The starting design is a 63-residue minibinder against a fungal p-hydroxylaminobenzoate lyase.

Starting design: MKNVKFKTKEEFYQFILKLAVKYGVKDIKLALKLMRLAAKADLDDPEDVQETVEEIIEILKNQ

Target: MSPSALHPNHQKLIDRAREFIAEIENQTPGDELEARLNSEFGPGTPYYEDFSSLIRQGLANNEGWVSKEAIDGADFRLCDISLPSEDSKFFSILTVYLENNGYEHIAHVHPYGELNCVIPLDPSAEMRSSQGWQGAGWTSPEPGSHHAPSARGGGLIALTFLPAGRLVFKELDA

In silico complex, binder last:
């Protein structure tokens, strides 16, 4: 990264996400964490509302750090928010835009699971989860699970937290 | 293999993550410990990178 600063709202999201990570960093993704996330960090709670507000504002104002389109022109609709660092406890933080059907051919591996903050852009949008379909709220696929990310009922952003980074088989920068 | 260079910390972290998965690490706390060790390496110093990888491998072999 050149010396230029990040957009202020991008930085706010990173800072807020780091505070959130400290609350959950030692829990293993899966049904138990998912239940806790929806109980303690669901819609109407401070972290969820801050994440949703910053992302919606970033999209609405075309701020450049979050998009519904692929940043690199690839098949992915994914934006890196923060790469793994000591400050983020080595979580990758990213957004994924989903509007229907998954991206079945995405060659990503998440060996330690993931947490997804589901932010519907259309009110009826839901993300696939192990418990069925999740609207506004959270999903947390367990380590080693393999499934295409998919949505129904409209478009959504998933703010995704990946413990210990991720394996990426396709270059996201061109 | 001994002179592998990494352009960015992200490349190095992905290499270490892949290594942890290869050795069957299932414990997220251990995986994060390995990432913290990787974070201390000076990517501009190939000997430091090699020593870090060797330390990580020793941890993986003794788990």
């Amino acid at each position: 990264m050149s010396p230029s600063a990040l957009h202020p709202n991008h930085q706010k999201l990173i800072d807020r996400a780091r505070e959130f990570i400290a609350e959950i960093e030692n829990q293993t993704p899966g049904d138990e964490l998912e239940a806790r996330l929806n109980s303690e960090f669901g819609p109407g709670t401070p972290y969820y509302e801050d994440f949703s507000s910053l992302i919606r504002q970033g999209l609405a104002n075309n701020e450049g750090w979050v998009s519904k389109e692929a940043i690199d022109g690839a098949d992915f609709r994914l934006c890196d928010i923060s790469l793994p660092s000591e400050d983020s406890k080595f979580f990758s933080i990213l957004t994924v835009y989903l509007e229907n059907n998954g991206y079945e051919h995405i060659a990503h591996v998440h060996p330690y699971g993931e947490l997804n903050c589901v932010i519907p852009l259309d009110p009826s949008a839901e993300m696939r989860s192990s418990q069925g379909w999740q609207g506004a709220g959270w999903t947390s696929p367990e380590p080693g699970s393999h499934h295409a990310p998919s949505a129904r009922g409209g478009g959504l952003i998933a703010l995704t937290f990946l413990p210990a980074g991720r394996l990426v088989f396709k270059e996201l920068d061109a | 293999m001994k002179n592998v260079k990494f352009k960015t910390k992200e490349e190095f972290y992905q290499f270490i993550l892949k290594l942890a998965v290869k050795y069957g690490v299932k414990d997220i706390k251990l995986a994060l410990k390995l990432m913290r060790l990787a974070a201390k390496a000076d990517l501009d110093d190939p000997e430091d990178v090699q020593e870090t990888v060797e330390e990580i491998i020793e941890i993986l072999k003794n788990q």

Two binder helices lie against a site made mostly of target loops. On helix 1, Tyr13 meets target Pro84 and Phe90, while Leu17 nestles among target Pro111, Tyr112, Ala164, Arg166 and Leu167. Helix 2 rests against target Phe90, Tyr112, Pro163 and Ala164.

No experiment stands behind these structures or binding outcomes; all are predictions. Substitutions are in the binder, and each mutant is built on and compared with the reference, the best design so far.

## Mutant 1

Consider p.Ile28Val + p.Leu32Pro. Does it raise, lower or preserve predicted binding?

Result: Lowers it. In the reference, Ile28 touches target Pro163 and Leu32 touches target Ala164; the mutant cannot be placed reliably. Valine has less reach, and proline may disrupt helix 2.

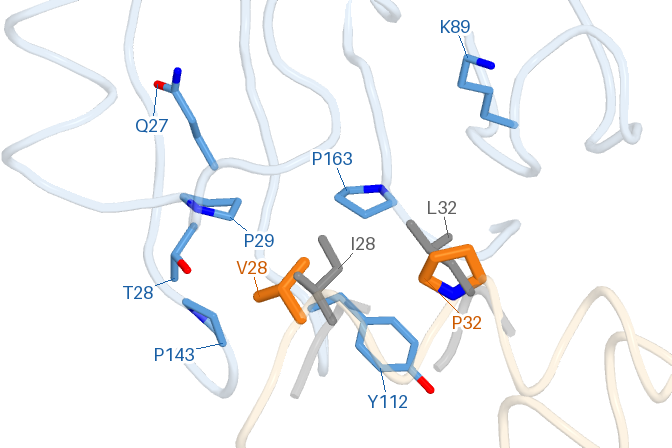
Substitutions p.Ile28Val + p.Leu32Pro near target Tyr112 and Pro163, with old side chains gray, new ones orange and target residues blue. In every panel, a dashed line is a polar contact in that particular model; the text goes by what most predictions agree on, which may be fewer bonds.

## Mutant 2

Is p.Leu17Thr + p.Lys26His predicted to outperform the reference at binding?

Result: No, it underperforms, and its placement is uncertain. Loop residue Lys26 only grazes target Tyr112, so the likelier cause is replacing the well-embedded Leu17 with small, polar threonine.

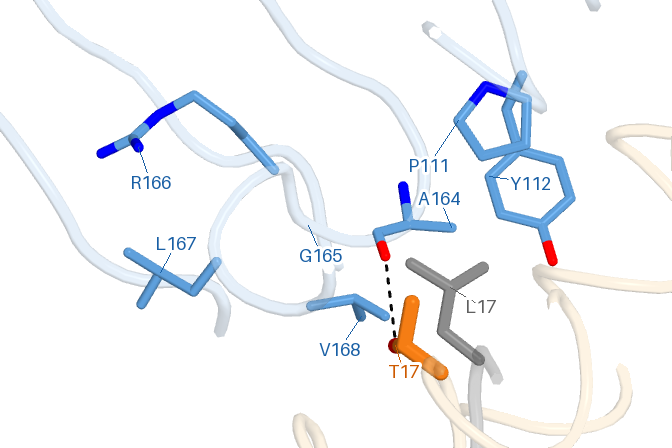
Substitution p.Leu17Thr among target Tyr112, Ala164 and Leu167.

## Mutant 3

How is modelled binding affected by p.Leu17Gln + p.Met35Glu?

Result: Negatively. No dependable complex emerges. Glutamine makes position 17 polar, while glutamate puts a charge where Met35 meets target Phe90. Either could spoil a hydrophobic contact.

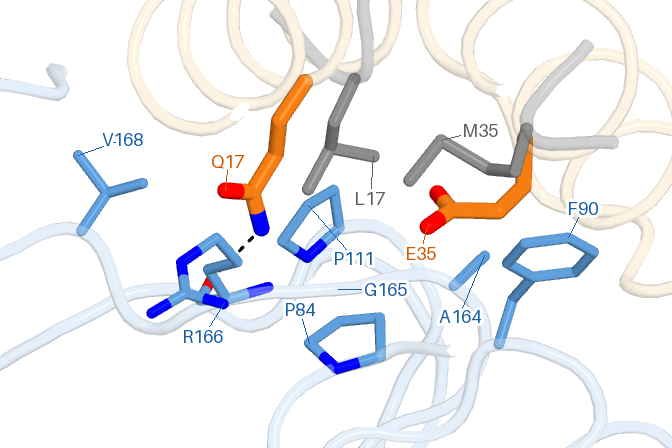
Substitutions p.Leu17Gln + p.Met35Glu near target Phe90 and Ala164.

## Mutant 4

Suppose we swap in p.Lys29Arg + p.Ala31Gly. Is that a predicted upgrade for binding?

Result: No, a downgrade. The original residues touch target Asn26 and Tyr112, respectively; the new contacts are uncertain. Arginine keeps the charge, but glycine removes a methyl group and may loosen helix 2.

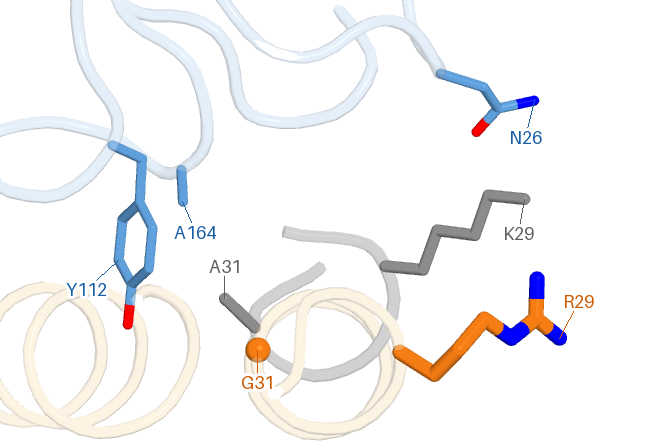
Substitutions p.Lys29Arg + p.Ala31Gly overlaid on the reference pose, near target Asn26 and Tyr112.

## Mutant 5

Should we expect p.Ala20Phe + p.Arg36Gly to leave binding intact, or change it?

Result: Change it, for the worse, in the prediction. The binder finds no convincing position. Phenylalanine may crowd the spot where Ala20 brushes target Tyr112, while glycine removes a side chain lying against target Phe90.

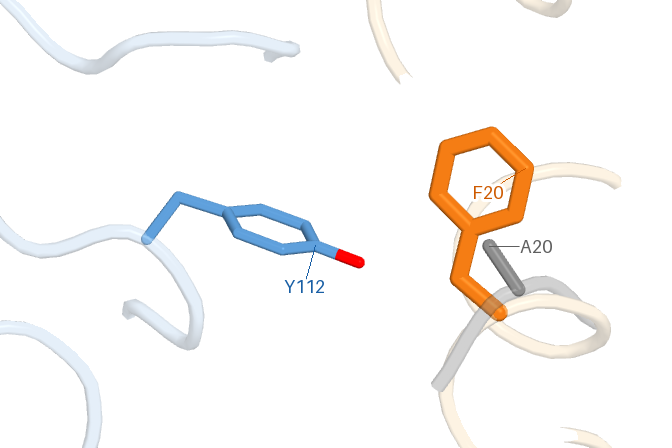
Substitution p.Ala20Phe overlaid on the reference pose, beside target Tyr112.

## Mutant 6

How should p.Tyr13Phe + p.Val25Phe rank in predicted binding?

Result: Below the reference, with no trustworthy placement. Position 13 loses its hydroxyl near target Pro84 and Phe90. Added bulk at 25 might disturb the binder loop, whose backbone hydrogen-bonds to target Tyr112 in the reference.

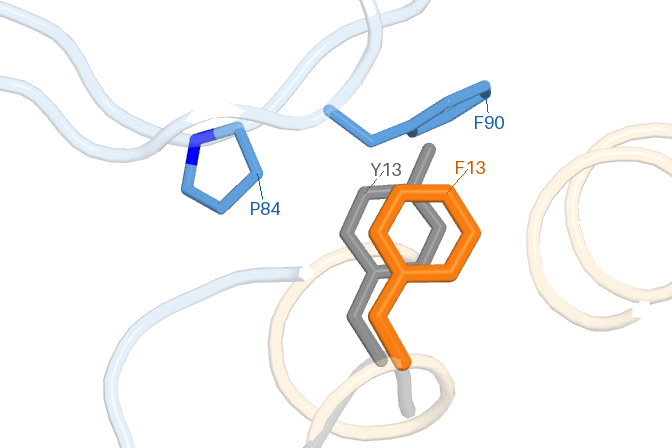
Substitution p.Tyr13Phe beside target Pro84 and Phe90.

## Mutant 7

Consider p.Gln14Leu + p.Val25Ala. Does it raise, lower or preserve computed binding?

Result: Lowers it. The new arrangement is unresolved, but leucine's side chain cannot reproduce Gln14's hydrogen bond to the target Arg166 backbone. Alanine may also give the binder loop less support.

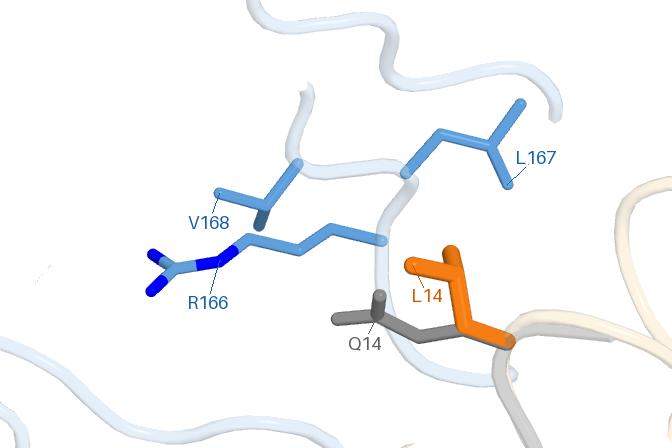
Substitution p.Gln14Leu overlaid on the reference pose, near target Arg166.

## Mutant 8

Does p.Val21Ile + p.Met35Ile outperform the reference in modelled binding?

Result: No, it underperforms. Val21 contacts target Pro111 and Met35 contacts target Phe90, whereas the mutant has no clear fit. Both replacements are hydrophobic, so shape may be the problem.

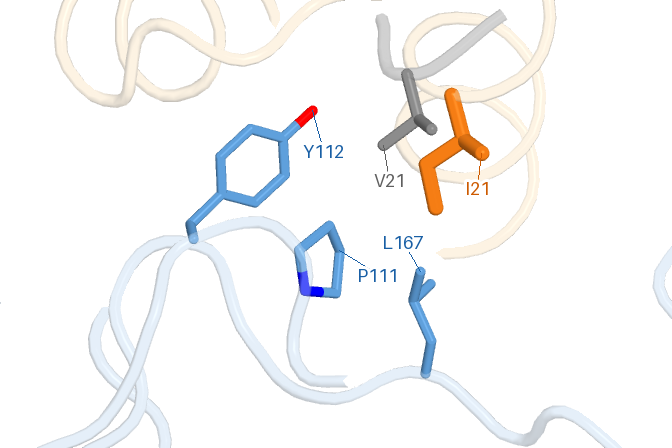
Substitution p.Val21Ile near target Pro111, Tyr112 and Leu167.

## Mutant 9

How is predicted binding affected by p.Val4Tyr + p.Ile28Leu?

Result: Positively, by a large margin, and both substitutions enter the reference. Leu28 keeps the contact with target Pro163 and adds Tyr112, perhaps because its branching suits that hydrophobic surface. Elsewhere, Gln14 gains a hydrogen bond to target Glu171, and Leu32 reaches target Phe90. Loop position 4 makes no lasting target contact before or after, though an indirect contribution remains possible.

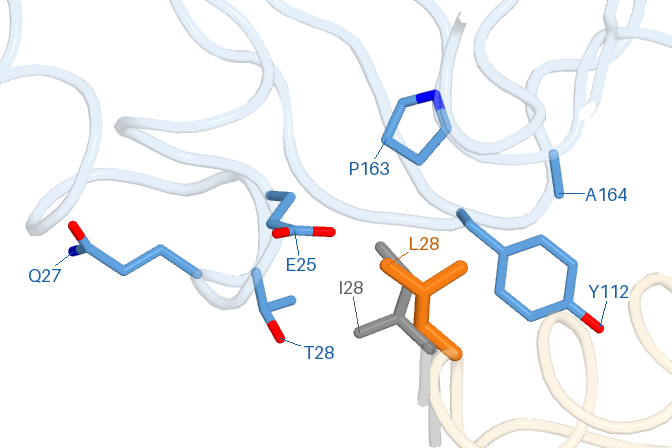
Substitution p.Ile28Leu beside target Tyr112 and Pro163.

## Mutant 10

Suppose we introduce p.Lys18Tyr + p.Ala31Val. Is that an upgrade for computed binding?

Result: Yes, an upgrade, and both are carried forward. On helix 1, Tyr18 retains lysine's contact with target Glu171 and adds a hydrogen bond to the target Ala174 backbone. Val31, like alanine, meets target Tyr112 but offers the ring more nonpolar surface. Either could help.

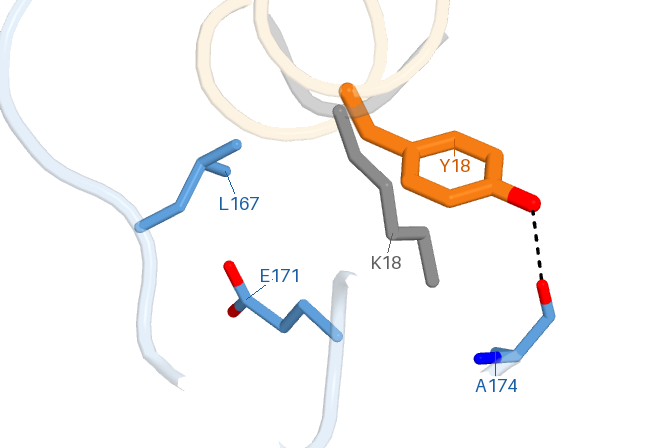
Substitution p.Lys18Tyr near target Glu171 and Ala174.

## Mutant 11

Should we expect p.Lys29Asp + p.Val31Leu to leave binding intact, or change it?

Result: Change it, with a far worse prediction. Position 29 reverses charge but still only skims target Asn26. Leu31 reaches target Ala164 as well as Tyr112, yet Gln14 and Tyr18 lose target Glu171, and Leu17 loses target Gly165. The larger side chain may nudge helix 1 out of place.

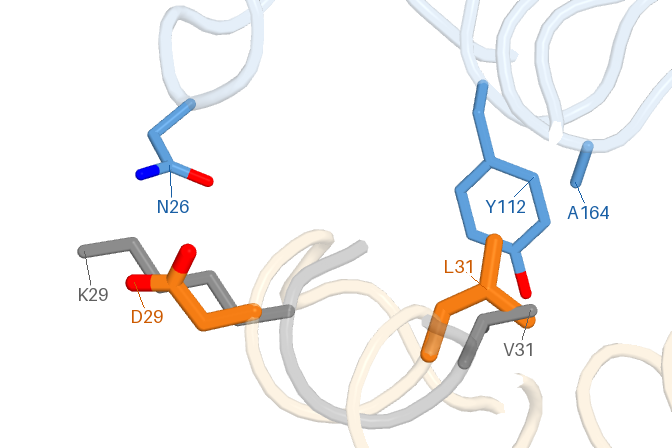
Substitutions p.Lys29Asp + p.Val31Leu near target Asn26, Tyr112 and Ala164.

## Mutant 12

Where does p.Leu17Phe + p.Met35Gln rank in modelled binding?

Result: Above the reference, which it replaces. Phe17 covers the same target residues as leucine, Tyr112 and Ala164 through Leu167. Gln35 keeps methionine's contacts with target Phe90 and Ala164 and adds a hydrogen bond to the latter's backbone. That bond, the broader ring or both apparently outweigh the loss of Gln14's and Tyr18's links to target Glu171, and Tyr18's to target Ala174.

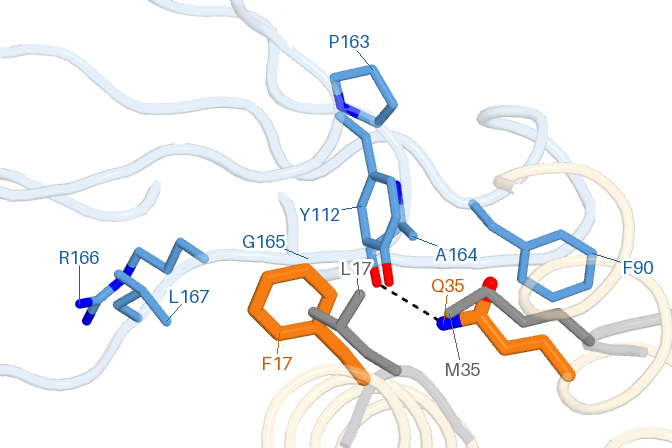
Substitutions p.Leu17Phe + p.Met35Gln among target Phe90, Tyr112 and Ala164.

## Mutant 13

Consider p.Phe17Asn + p.Val31Leu. Does it raise, lower or preserve predicted binding?

Result: Lowers it sharply, leaving no reliable docking. Small, polar asparagine probably cannot replace Phe17 against target Tyr112 and the Ala164 loop, and Leu31 may add crowding beside the same tyrosine.

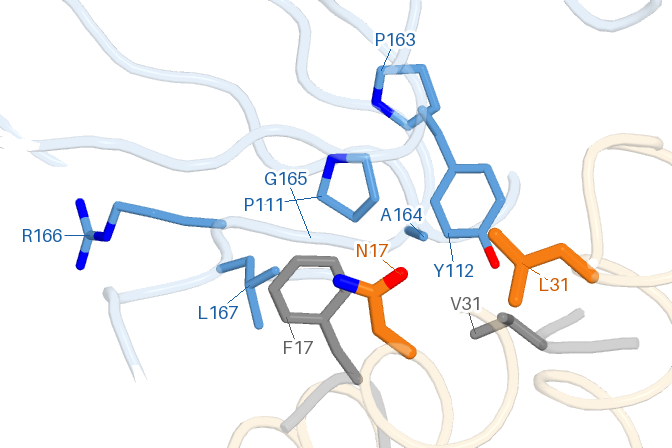
Substitutions p.Phe17Asn + p.Val31Leu near target Tyr112, Ala164 and Leu167.

## Mutant 14

Is p.Gln14His + p.Gln35Tyr expected to outperform the reference at binding?

Result: No, they perform about alike, so the reference stays. His14 trades glutamine's contacts with target Pro84 and Arg166 for a hydrogen bond to target Glu171. Tyr35 preserves Gln35's contacts, including the backbone bond. Tyr18 and Val21 gain target Leu167 and Val109, while Tyr13 and Arg36 lose target Pro84 and Phe90, changes that plausibly cancel.

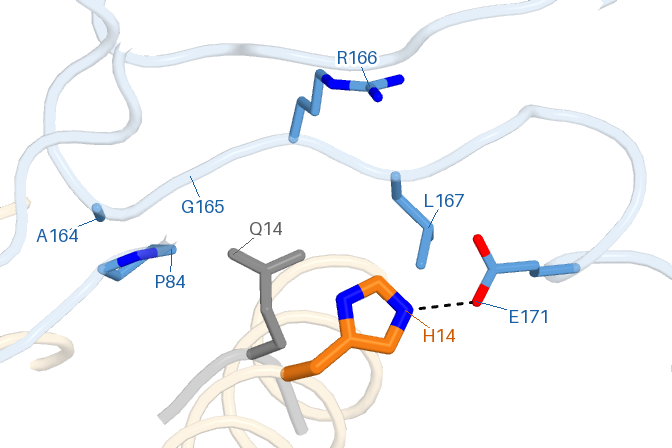
Substitution p.Gln14His near target Pro84, Arg166 and Glu171.

## Mutant 15

How is computed binding affected by p.Phe17Leu + p.Leu28Ile?

Result: It isn't, really, and neither reversion is kept. Leu17 touches the same residues as phenylalanine. Ile28 holds target Tyr112 and Pro163 and adds Ala164, while Val21 regains target Pro111. Phe17 and Leu28 thus seem dispensable in this background, which cautions against crediting them alone for the earlier gains.

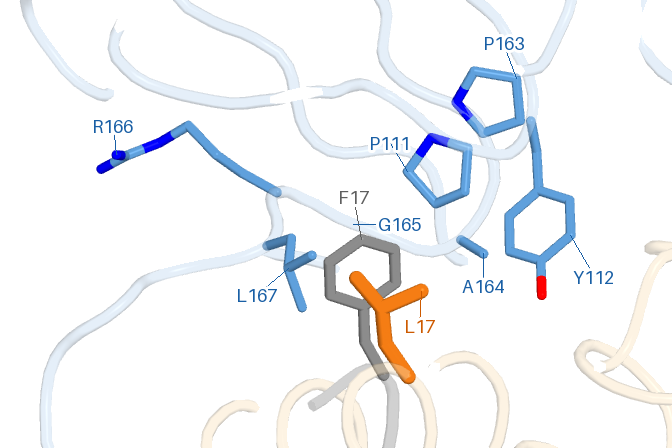
Substitution p.Phe17Leu among target Pro111, Tyr112 and Leu167.

## Mutant 16

Suppose we swap in p.Val31Ala + p.Gln35Tyr. Is that a predicted binding upgrade?

Result: No, a large downgrade. Both positions keep their partners, but Gln14 loses its bond to target Arg166, and Arg36 leaves target Phe90. Since Tyr35 is tolerated in mutant 14, suspicion falls on Ala31's smaller surface against target Tyr112, although His14 may compensate in that earlier mutant.

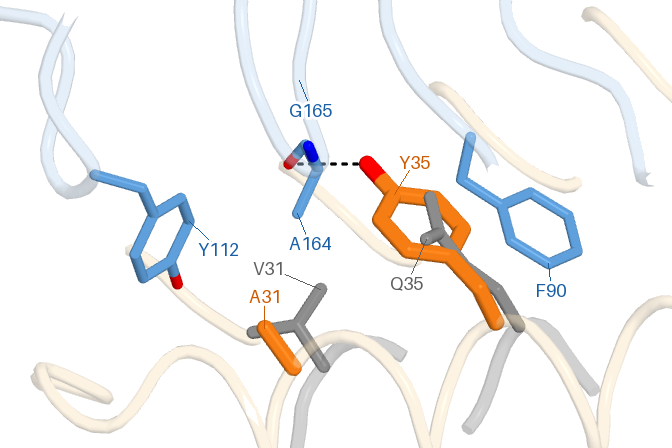
Substitutions p.Val31Ala + p.Gln35Tyr near target Phe90, Tyr112 and Ala164.

## Mutant 17

Should we expect p.Phe17Ile + p.Ala20Phe to leave binding intact, or change it?

Result: Change it, much for the worse in the model. Ile17 loses target Tyr112 and Arg166, while Phe20 presses against the tyrosine that alanine only brushes. Leu28 exchanges target Pro163 for Thr28, and Arg36 leaves target Phe90 and sits near the like-charged target Lys89. The new ring may be levering the binder aside.

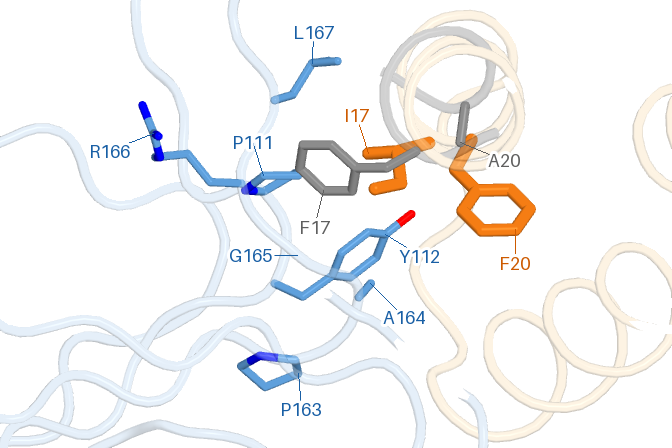
Substitutions p.Phe17Ile + p.Ala20Phe near target Tyr112, Pro163 and Arg166.

## What the predictions favor

The best design is mutant 12, predicted to bind far better than the start. It carries p.Val4Tyr + p.Leu17Phe + p.Lys18Tyr + p.Ile28Leu + p.Ala31Val + p.Met35Gln.

Final design: MKNYKFKTKEEFYQFIFYLAVKYGVKDLKLVLKLQRLAAKADLDDPEDVQETVEEIIEILKNQ

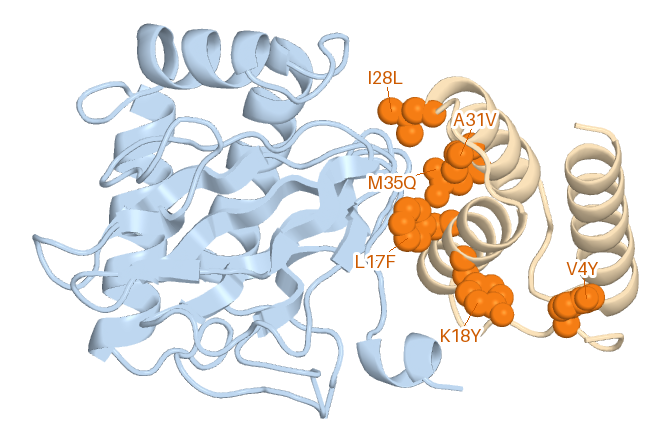
The final complex, with the target pale blue, the binder pale orange and side chains that differ from the start as orange spheres.

The predictions favor well-fitted hydrophobic side chains around target Tyr112 and Pro163 through Leu167: phenylalanine or leucine at binder position 17, leucine or isoleucine at 28, and valine at 31. At 35, they favor an uncharged residue that lies against target Phe90 and hydrogen-bonds to the target Ala164 backbone. Glutamine does both, while tyrosine holds level only when paired with His14.

Binder Tyr13, Leu32 and Arg36 also cover target Phe90, and Glu10 and Ala39 meet the target loop spanning Leu83 to Glu86. Binder Gln14 and the Val25 backbone supply hydrogen bonds to target Arg166 and Tyr112, respectively.

Because substitutions come in pairs, individual blame is inferred. Within that limit, the predictions disfavor polar residues or isoleucine at binder position 17, phenylalanine at 20, smaller or larger replacements for Val25 and Val31, glutamate or isoleucine at 35, and proline or glycine within helix 2.